# Reshaping a nanobody against a DUF6950 protein

The surface this nanobody covers is a patch of β-strands, bordered by loops and helices, where aromatic side chains lie beside arginines. It belongs to a DUF6950 domain-containing protein from a marine sediment metagenome.

Target sequence: MSSLRIKRLPDWPIRLNEYIVKAQSEQFDLGTHDCCTFAAGAVEAMTGVDPMADFRGKYDGWKSALKALKKIGKGELYDTLKDKFGEPLRGVYAHKGDVVMYEDCCGIYLSRFGMFIGENGIAYVRLRHLEHTFRIPY

Starting nanobody: QVQLQESGGGLVQAGGSLRLSCAGSGRTDDIVEVAWFRQAPGKEREFVSSIIFGVNIKVYRDSVKGRFTIARDNAANAVYLQMNSLKPEDTAVYYCAAKVYEREDDYWGQGTQVTVSS

The two are predicted to dock like this:
Amino acid sequence: MSSLRIKRLPDWPIRLNEYIVKAQSEQFDLGTHDCCTFAAGAVEAMTGVDPMADFRGKYDGWKSALKALKKIGKGELYDTLKDKFGEPLRGVYAHKGDVVMYEDCCGIYLSRFGMFIGENGIAYVRLRHLEHTFRIPY
Amino acid sequence: QVQLQESGGGLVQAGGSLRLSCAGSGRTDDIVEVAWFRQAPGKEREFVSSIIFGVNIKVYRDSVKGRFTIARDNAANAVYLQMNSLKPEDTAVYYCAAKVYEREDDYWGQGTQVTVSS
């Protein structure tokens, strides 16, 4: 059972697309535009609930991000996501709008691939390479 | 393994139109997104427009919305930027860039000069 009580809004596909358009022009910055804040922003656009509200303003670098995971989260990103969203499915079962994991980063699934925000830019990861998917409830 | 070649630049009067082309070769099946950037002398490179393949997402910088249109031509293996109602402020070298699966680094073309005279 997830610790968040969230459900997709009726117009979530439009909201997600608008969020993706907005996010495309932002610069990578830990704590404001990174893989986690990107995925969380997509969830908030679709559901109205910020799944990382407890992390906002708590980190601005890799050291403080790791401390925040230990202090506020469940130690690791995977366990933190599991606590917030519940047990994941295998990555190959991703639906558009689900939170997905690849190489210890989270992103958002866009029907054909996962989209991830990294230090060197946006990465697109094929469905078959996604490790976990966290279903965002309809 | 992806090579990009821009074309279609040139000199045009304000209010005119140009169509830029970004032709891909090599392992083009791996391309997921193509973007156009531009850089004027002494200024930072800035995003202009992008298209994410397969999901019908097209993005435009605010200052070009309604004037520029990005489109993919699968048959020609190319992405086009149709630039209408050109202004002197649009003068720059225009670059196309491609993102491929599982890579964060972009593949870049060499650029094409666009000059809009008043």

Residues are numbered sequentially along each chain, not by an antibody scheme. Every structure and outcome here is computed, and none comes from an experiment. Each mutant is made from, and compared with, the best design so far, called the template.

## 1. Positions 99 and 102

What happens when the binder's CDR3 takes K99->L and E102->Y? The calculation strongly disfavors this mutant, and the template stays.

In the template, K99 rests against target I122 and Y124. Binder E102 pairs its backbone with that of target Y124 and forms a salt bridge with R126. The mutant cannot be placed reliably on the target, so its contacts are unknown. Losing the salt bridge is a plausible cost, but either replacement could be responsible.

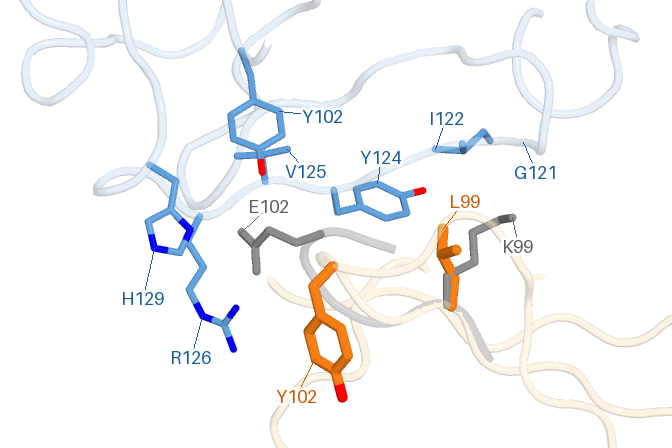
K99->L and E102->Y laid onto the template's pose near target I122, Y124 and R126, with old side chains gray, new ones orange and target residues blue. Throughout, dashed lines are the polar contacts of just the one model drawn; the text follows the consensus of the predictions, so the two can differ.

## 2. Positions 52 and 105

How does the binder fare with two new phenylalanines, I52->F and D105->F? It is heavily disfavored, and neither is kept.

I52 in CDR2 lies against target F113, while D105 in CDR3 only grazes target N120. A ring at 52 might crowd its neighbors, but without a trustworthy model of the complex that remains a guess.

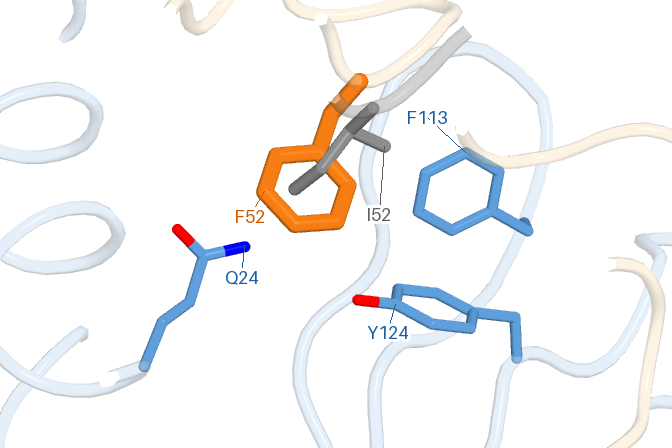
I52->F beside target Q24, F113 and Y124.

## 3. Positions 33 and 55

What about a shorter side chain in CDR1, E33->S, with a larger one in CDR2, V55->I? The pair is disfavored and set aside.

E33 hydrogen-bonds to target Q24 and Y124, whereas serine hardly reaches Y124. I55 keeps valine's contact with target F113 and adds L110 and S111. The lost hydrogen bonds may outweigh the added packing, although the two effects are not separated.

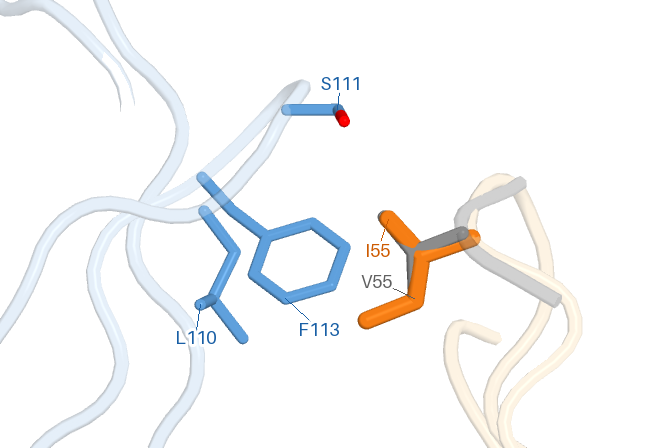
V55->I with target L110, S111 and F113.

## 4. Positions 103 and 104

Does it matter if CDR3 trades two charges for hydrophobic groups, R103->F and E104->V? The calculation is about indifferent, so the template stands.

R103 only brushes target I122 and A123, and phenylalanine finds no lasting partner. V104 still touches target N120 but gives up glutamate's hydrogen bonds to it and the contact with G118. Those interactions appear dispensable: a hydrogen bond near solvent often just replaces one to water.

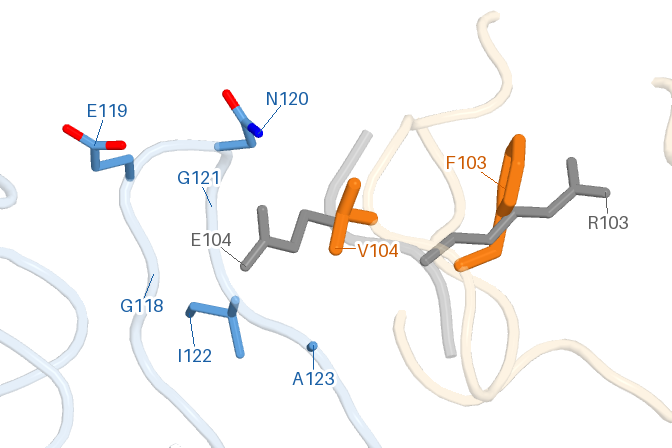
R103->F and E104->V along target residues G118 to A123.

## 5. Positions 50 and 101

Where do the bulkier binder residues of S50->H and Y101->W lead? To a disfavored mutant, which is dropped.

H50 hydrogen-bonds to target Q24, which serine scarcely reaches, while binder E33 loses its own bond to Q24. W101 retains tyrosine's contacts with target F113, Y124 and R126 and adds R112. These contacts do not readily explain the result, a reminder that touching more of the target need not improve predicted binding.

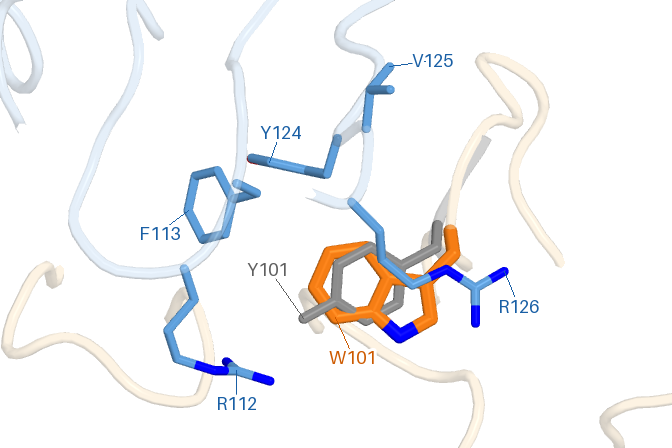
Y101->W among target R112, F113, Y124 and R126.

## 6. Positions 54 and 104

Suppose CDR2 gains an acid, G54->D, while CDR3 loses one, E104->T: what follows? The calculation favors this mutant, and it becomes the template.

Glycine has almost no contact with target R112, but aspartate forms a salt bridge with it. T104 sits against target N120 and A123, without glutamate's hydrogen bonds. Elsewhere, binder E33 and E102 lose their hydrogen bonds to target Q24 and H129, respectively. The new charge pair, the compact threonine or both could account for the gain.

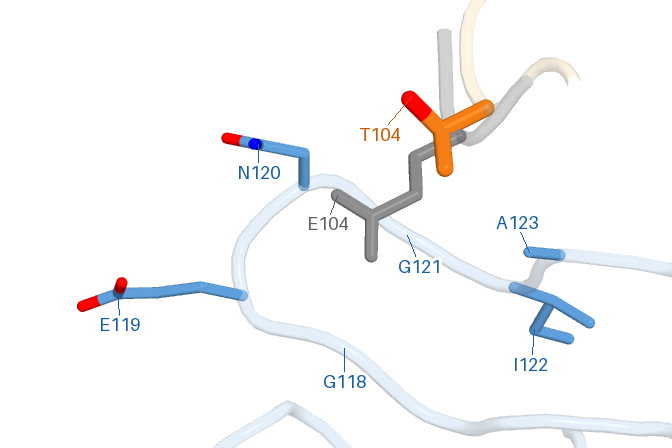
E104->T next to target N120, G121 and A123.

## 7. Positions 55 and 106

What do V55->L and D106->Y do for the binder? Together they are favored, and both pass into the template.

In the preceding template, valine touches target S111. Leucine instead reaches L110 and F113, hydrophobic partners that suit it. Binder position 106 has no persistent contact before or after. Leucine is thus the more visible explanation, although an indirect effect of the tyrosine cannot be excluded.

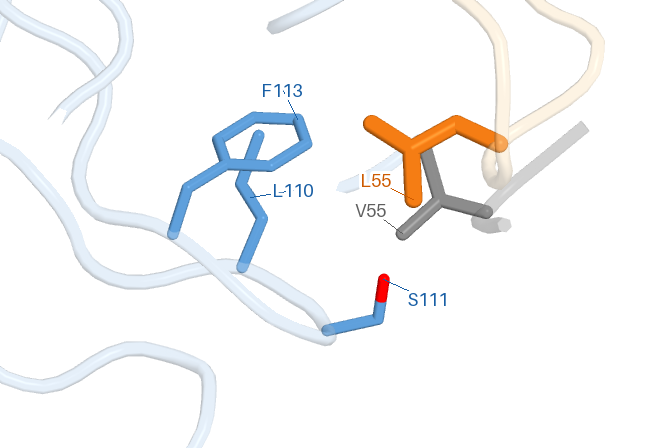
V55->L facing target L110, S111 and F113.

## 8. Positions 33 and 104

How does a charge reversal in the binder, E33->R, combine with T104->L? The result is sharply disfavored, leaving the template as it is.

The contacts offer little explanation. Like glutamate, R33 lies against target Y124 and hydrogen-bonds to it. L104 keeps target N120 and A123, losing only G121. Perhaps a positive charge is unwelcome near a surface bearing R112 and R126, or perhaps leucine is too bulky for its place.

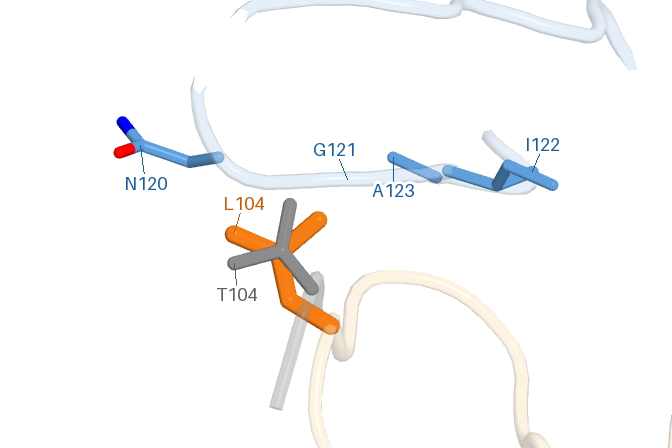
T104->L beside target N120, G121, I122 and A123.

## 9. Positions 54 and 55

What if two neighbors in CDR2 change together, D54->T and L55->I? The mutant is neither favored nor disfavored, and the template keeps D54 and L55.

T54 touches target R112 without a salt bridge, and I55 covers target L110, S111 and F113. So the bridge does not look essential, unless isoleucine makes up for its loss. Isoleucine's acceptability here also points toward E33->S as the liability in mutant 3.

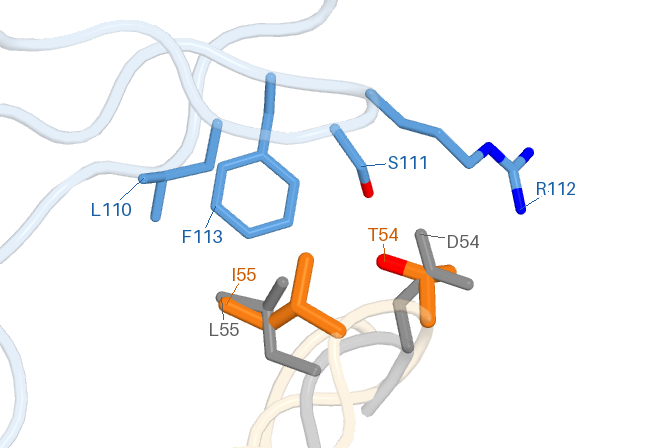
D54->T and L55->I with target L110, S111, R112 and F113.

## 10. Position 102

Does the calculation distinguish an acid from its amide in the binder replacement E102->Q? It does: glutamine is disfavored, and glutamate stays.

Q102 preserves the hydrogen bonds to the backbone of target Y124 and R126, along with the packing against V125 and H129. What disappears is the salt bridge and packing with R126. Because this lone replacement nearly conserves shape, the negative charge is very likely what matters.

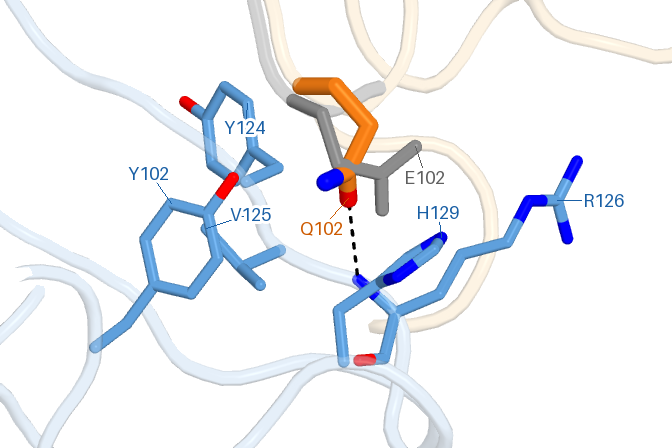
E102->Q near target Y124, V125, R126 and H129.

## 11. Position 57

What comes of exchanging a branched side chain for an unbranched one in CDR2, I57->M? Methionine is favored by the calculation and joins the template.

Isoleucine contacts target I20, while methionine extends across N17, I20 and V21 on the face of a helix. With no other replacement present, the gain belongs to this one. The longer, more flexible chain probably follows the helical surface more closely.

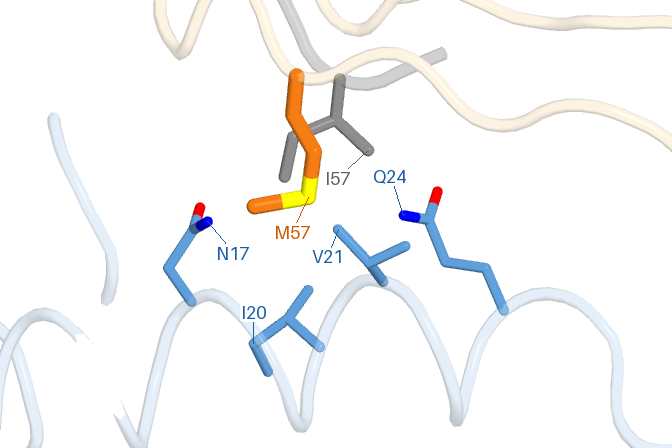
I57->M alongside target N17, I20, V21 and Q24.

## 12. Positions 33 and 102

And if two binder glutamates turn nonpolar, through E33->A and E102->L? This mutant is disfavored by a wide margin and discarded.

No dependable arrangement of the complex emerges. Chemically, alanine cannot reproduce the side-chain hydrogen bond to target Y124, nor leucine the salt bridge with target R126. That agrees with earlier mutants at these positions, though it does not apportion the loss.

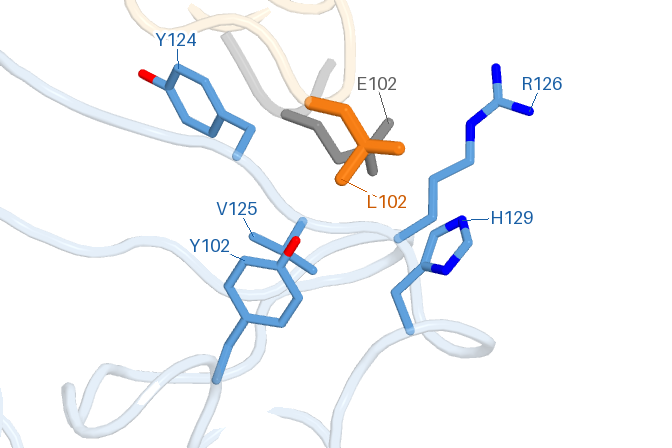
E102->L with target Y124, V125, R126 and H129.

## 13. Positions 30 and 101

What is the effect of adding an aromatic to CDR1, D30->W, while taking one from CDR3, Y101->Q? The calculation strongly disfavors the exchange, so the template holds.

D30 forms a salt bridge with target R126, and Y101 lies against target F113, Y124 and R126. The mutant's placement is too uncertain to yield contacts. Each replacement removes a partner of R126, and either could be costly.

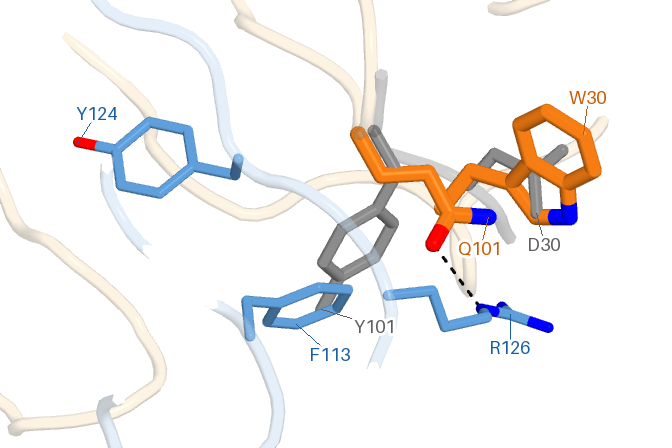
D30->W and Y101->Q around target F113, Y124 and R126.

## 14. Positions 54 and 101

How does the binder respond to a reversion, D54->G, paired with Y101->L? It is greatly disfavored, and neither replacement is carried forward.

Glycine gives up the salt bridge with target R112 and merely skims S111. L101 still meets target Y124 and R126 but no longer F113. Since mutant 9 tolerates losing that bridge, the missing ring is the likelier cause.

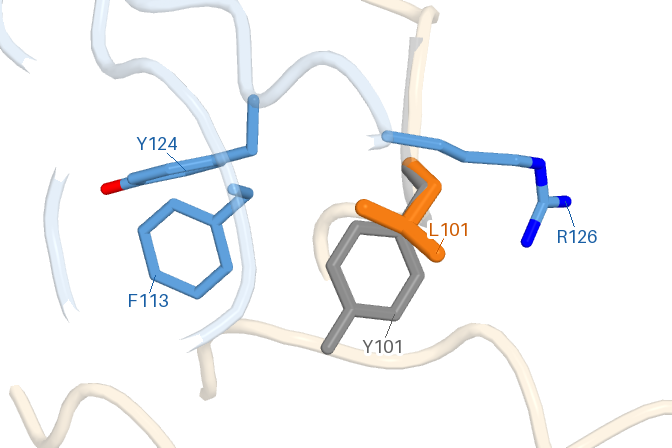
Y101->L beside target F113, Y124 and R126.

## 15. Position 101

What does the binder replacement Y101->G do on its own? It is heavily disfavored, and tyrosine remains.

Glycine has no side chain to lay against target F113, Y124 and R126, and the calculation settles on no convincing complex. This time position 101 alone is responsible, probably through lost packing and perhaps also through a more flexible CDR3.

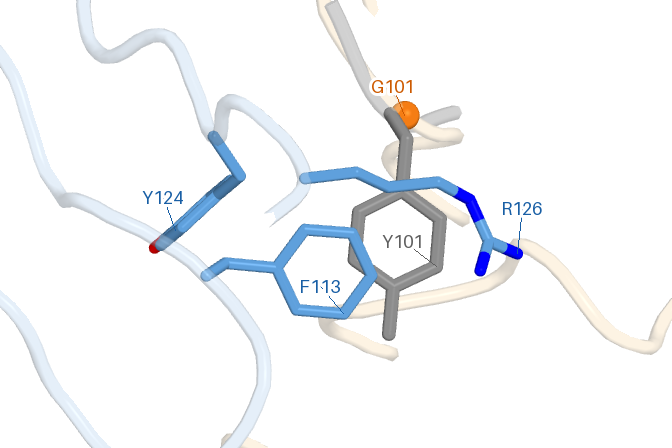
Y101->G with target F113, Y124 and R126.

## The resulting design

The best design is mutant 11, which carries G54->D, V55->L, I57->M, E104->T and D106->Y. The calculation strongly favors it over the starting nanobody and models its interface with confidence.

Final sequence: QVQLQESGGGLVQAGGSLRLSCAGSGRTDDIVEVAWFRQAPGKEREFVSSIIFDLNMKVYRDSVKGRFTIARDNAANAVYLQMNSLKPEDTAVYYCAAKVYERTDYYWGQGTQVTVSS

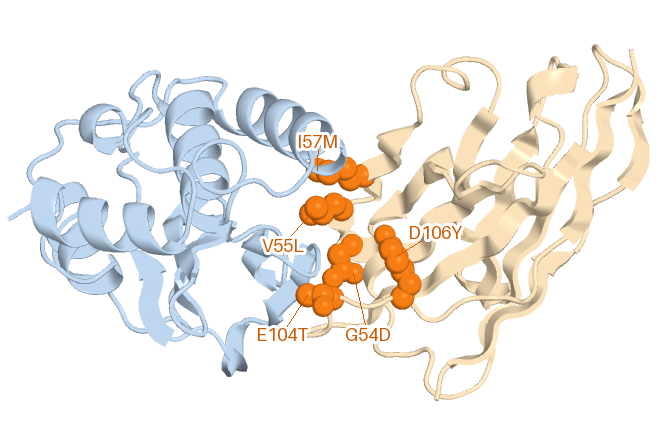
The whole final complex, with the target pale blue, the binder pale orange and side chains that differ from the start as orange spheres.

## What does this target want from a binder?

The predictions favor a binder anchored on the target's strands by CDR3. Binder position 101 does best with tyrosine against target F113, Y124 and R126, and position 102 with glutamate, which pairs with the strand and offers R126 a negative charge. Single replacements support both preferences, as well as methionine at binder 57 along the target helix.

The remaining preferences rest on paired replacements and are less certain. They are glutamate at binder 33 for target Y124, aspartate at 30 for target R126, and leucine or isoleucine at 55 for target L110 and F113. Aspartate or threonine at binder 54 suits target R112, and a compact threonine at 104 suits the loop around target N120.

The predictions argue most directly against removing the ring at binder 101 or neutralizing 102. Mutants with tryptophan at 101, phenylalanine at 52, or a small or positive residue at 33 are also disfavored, though each carries a second replacement that may share the cost.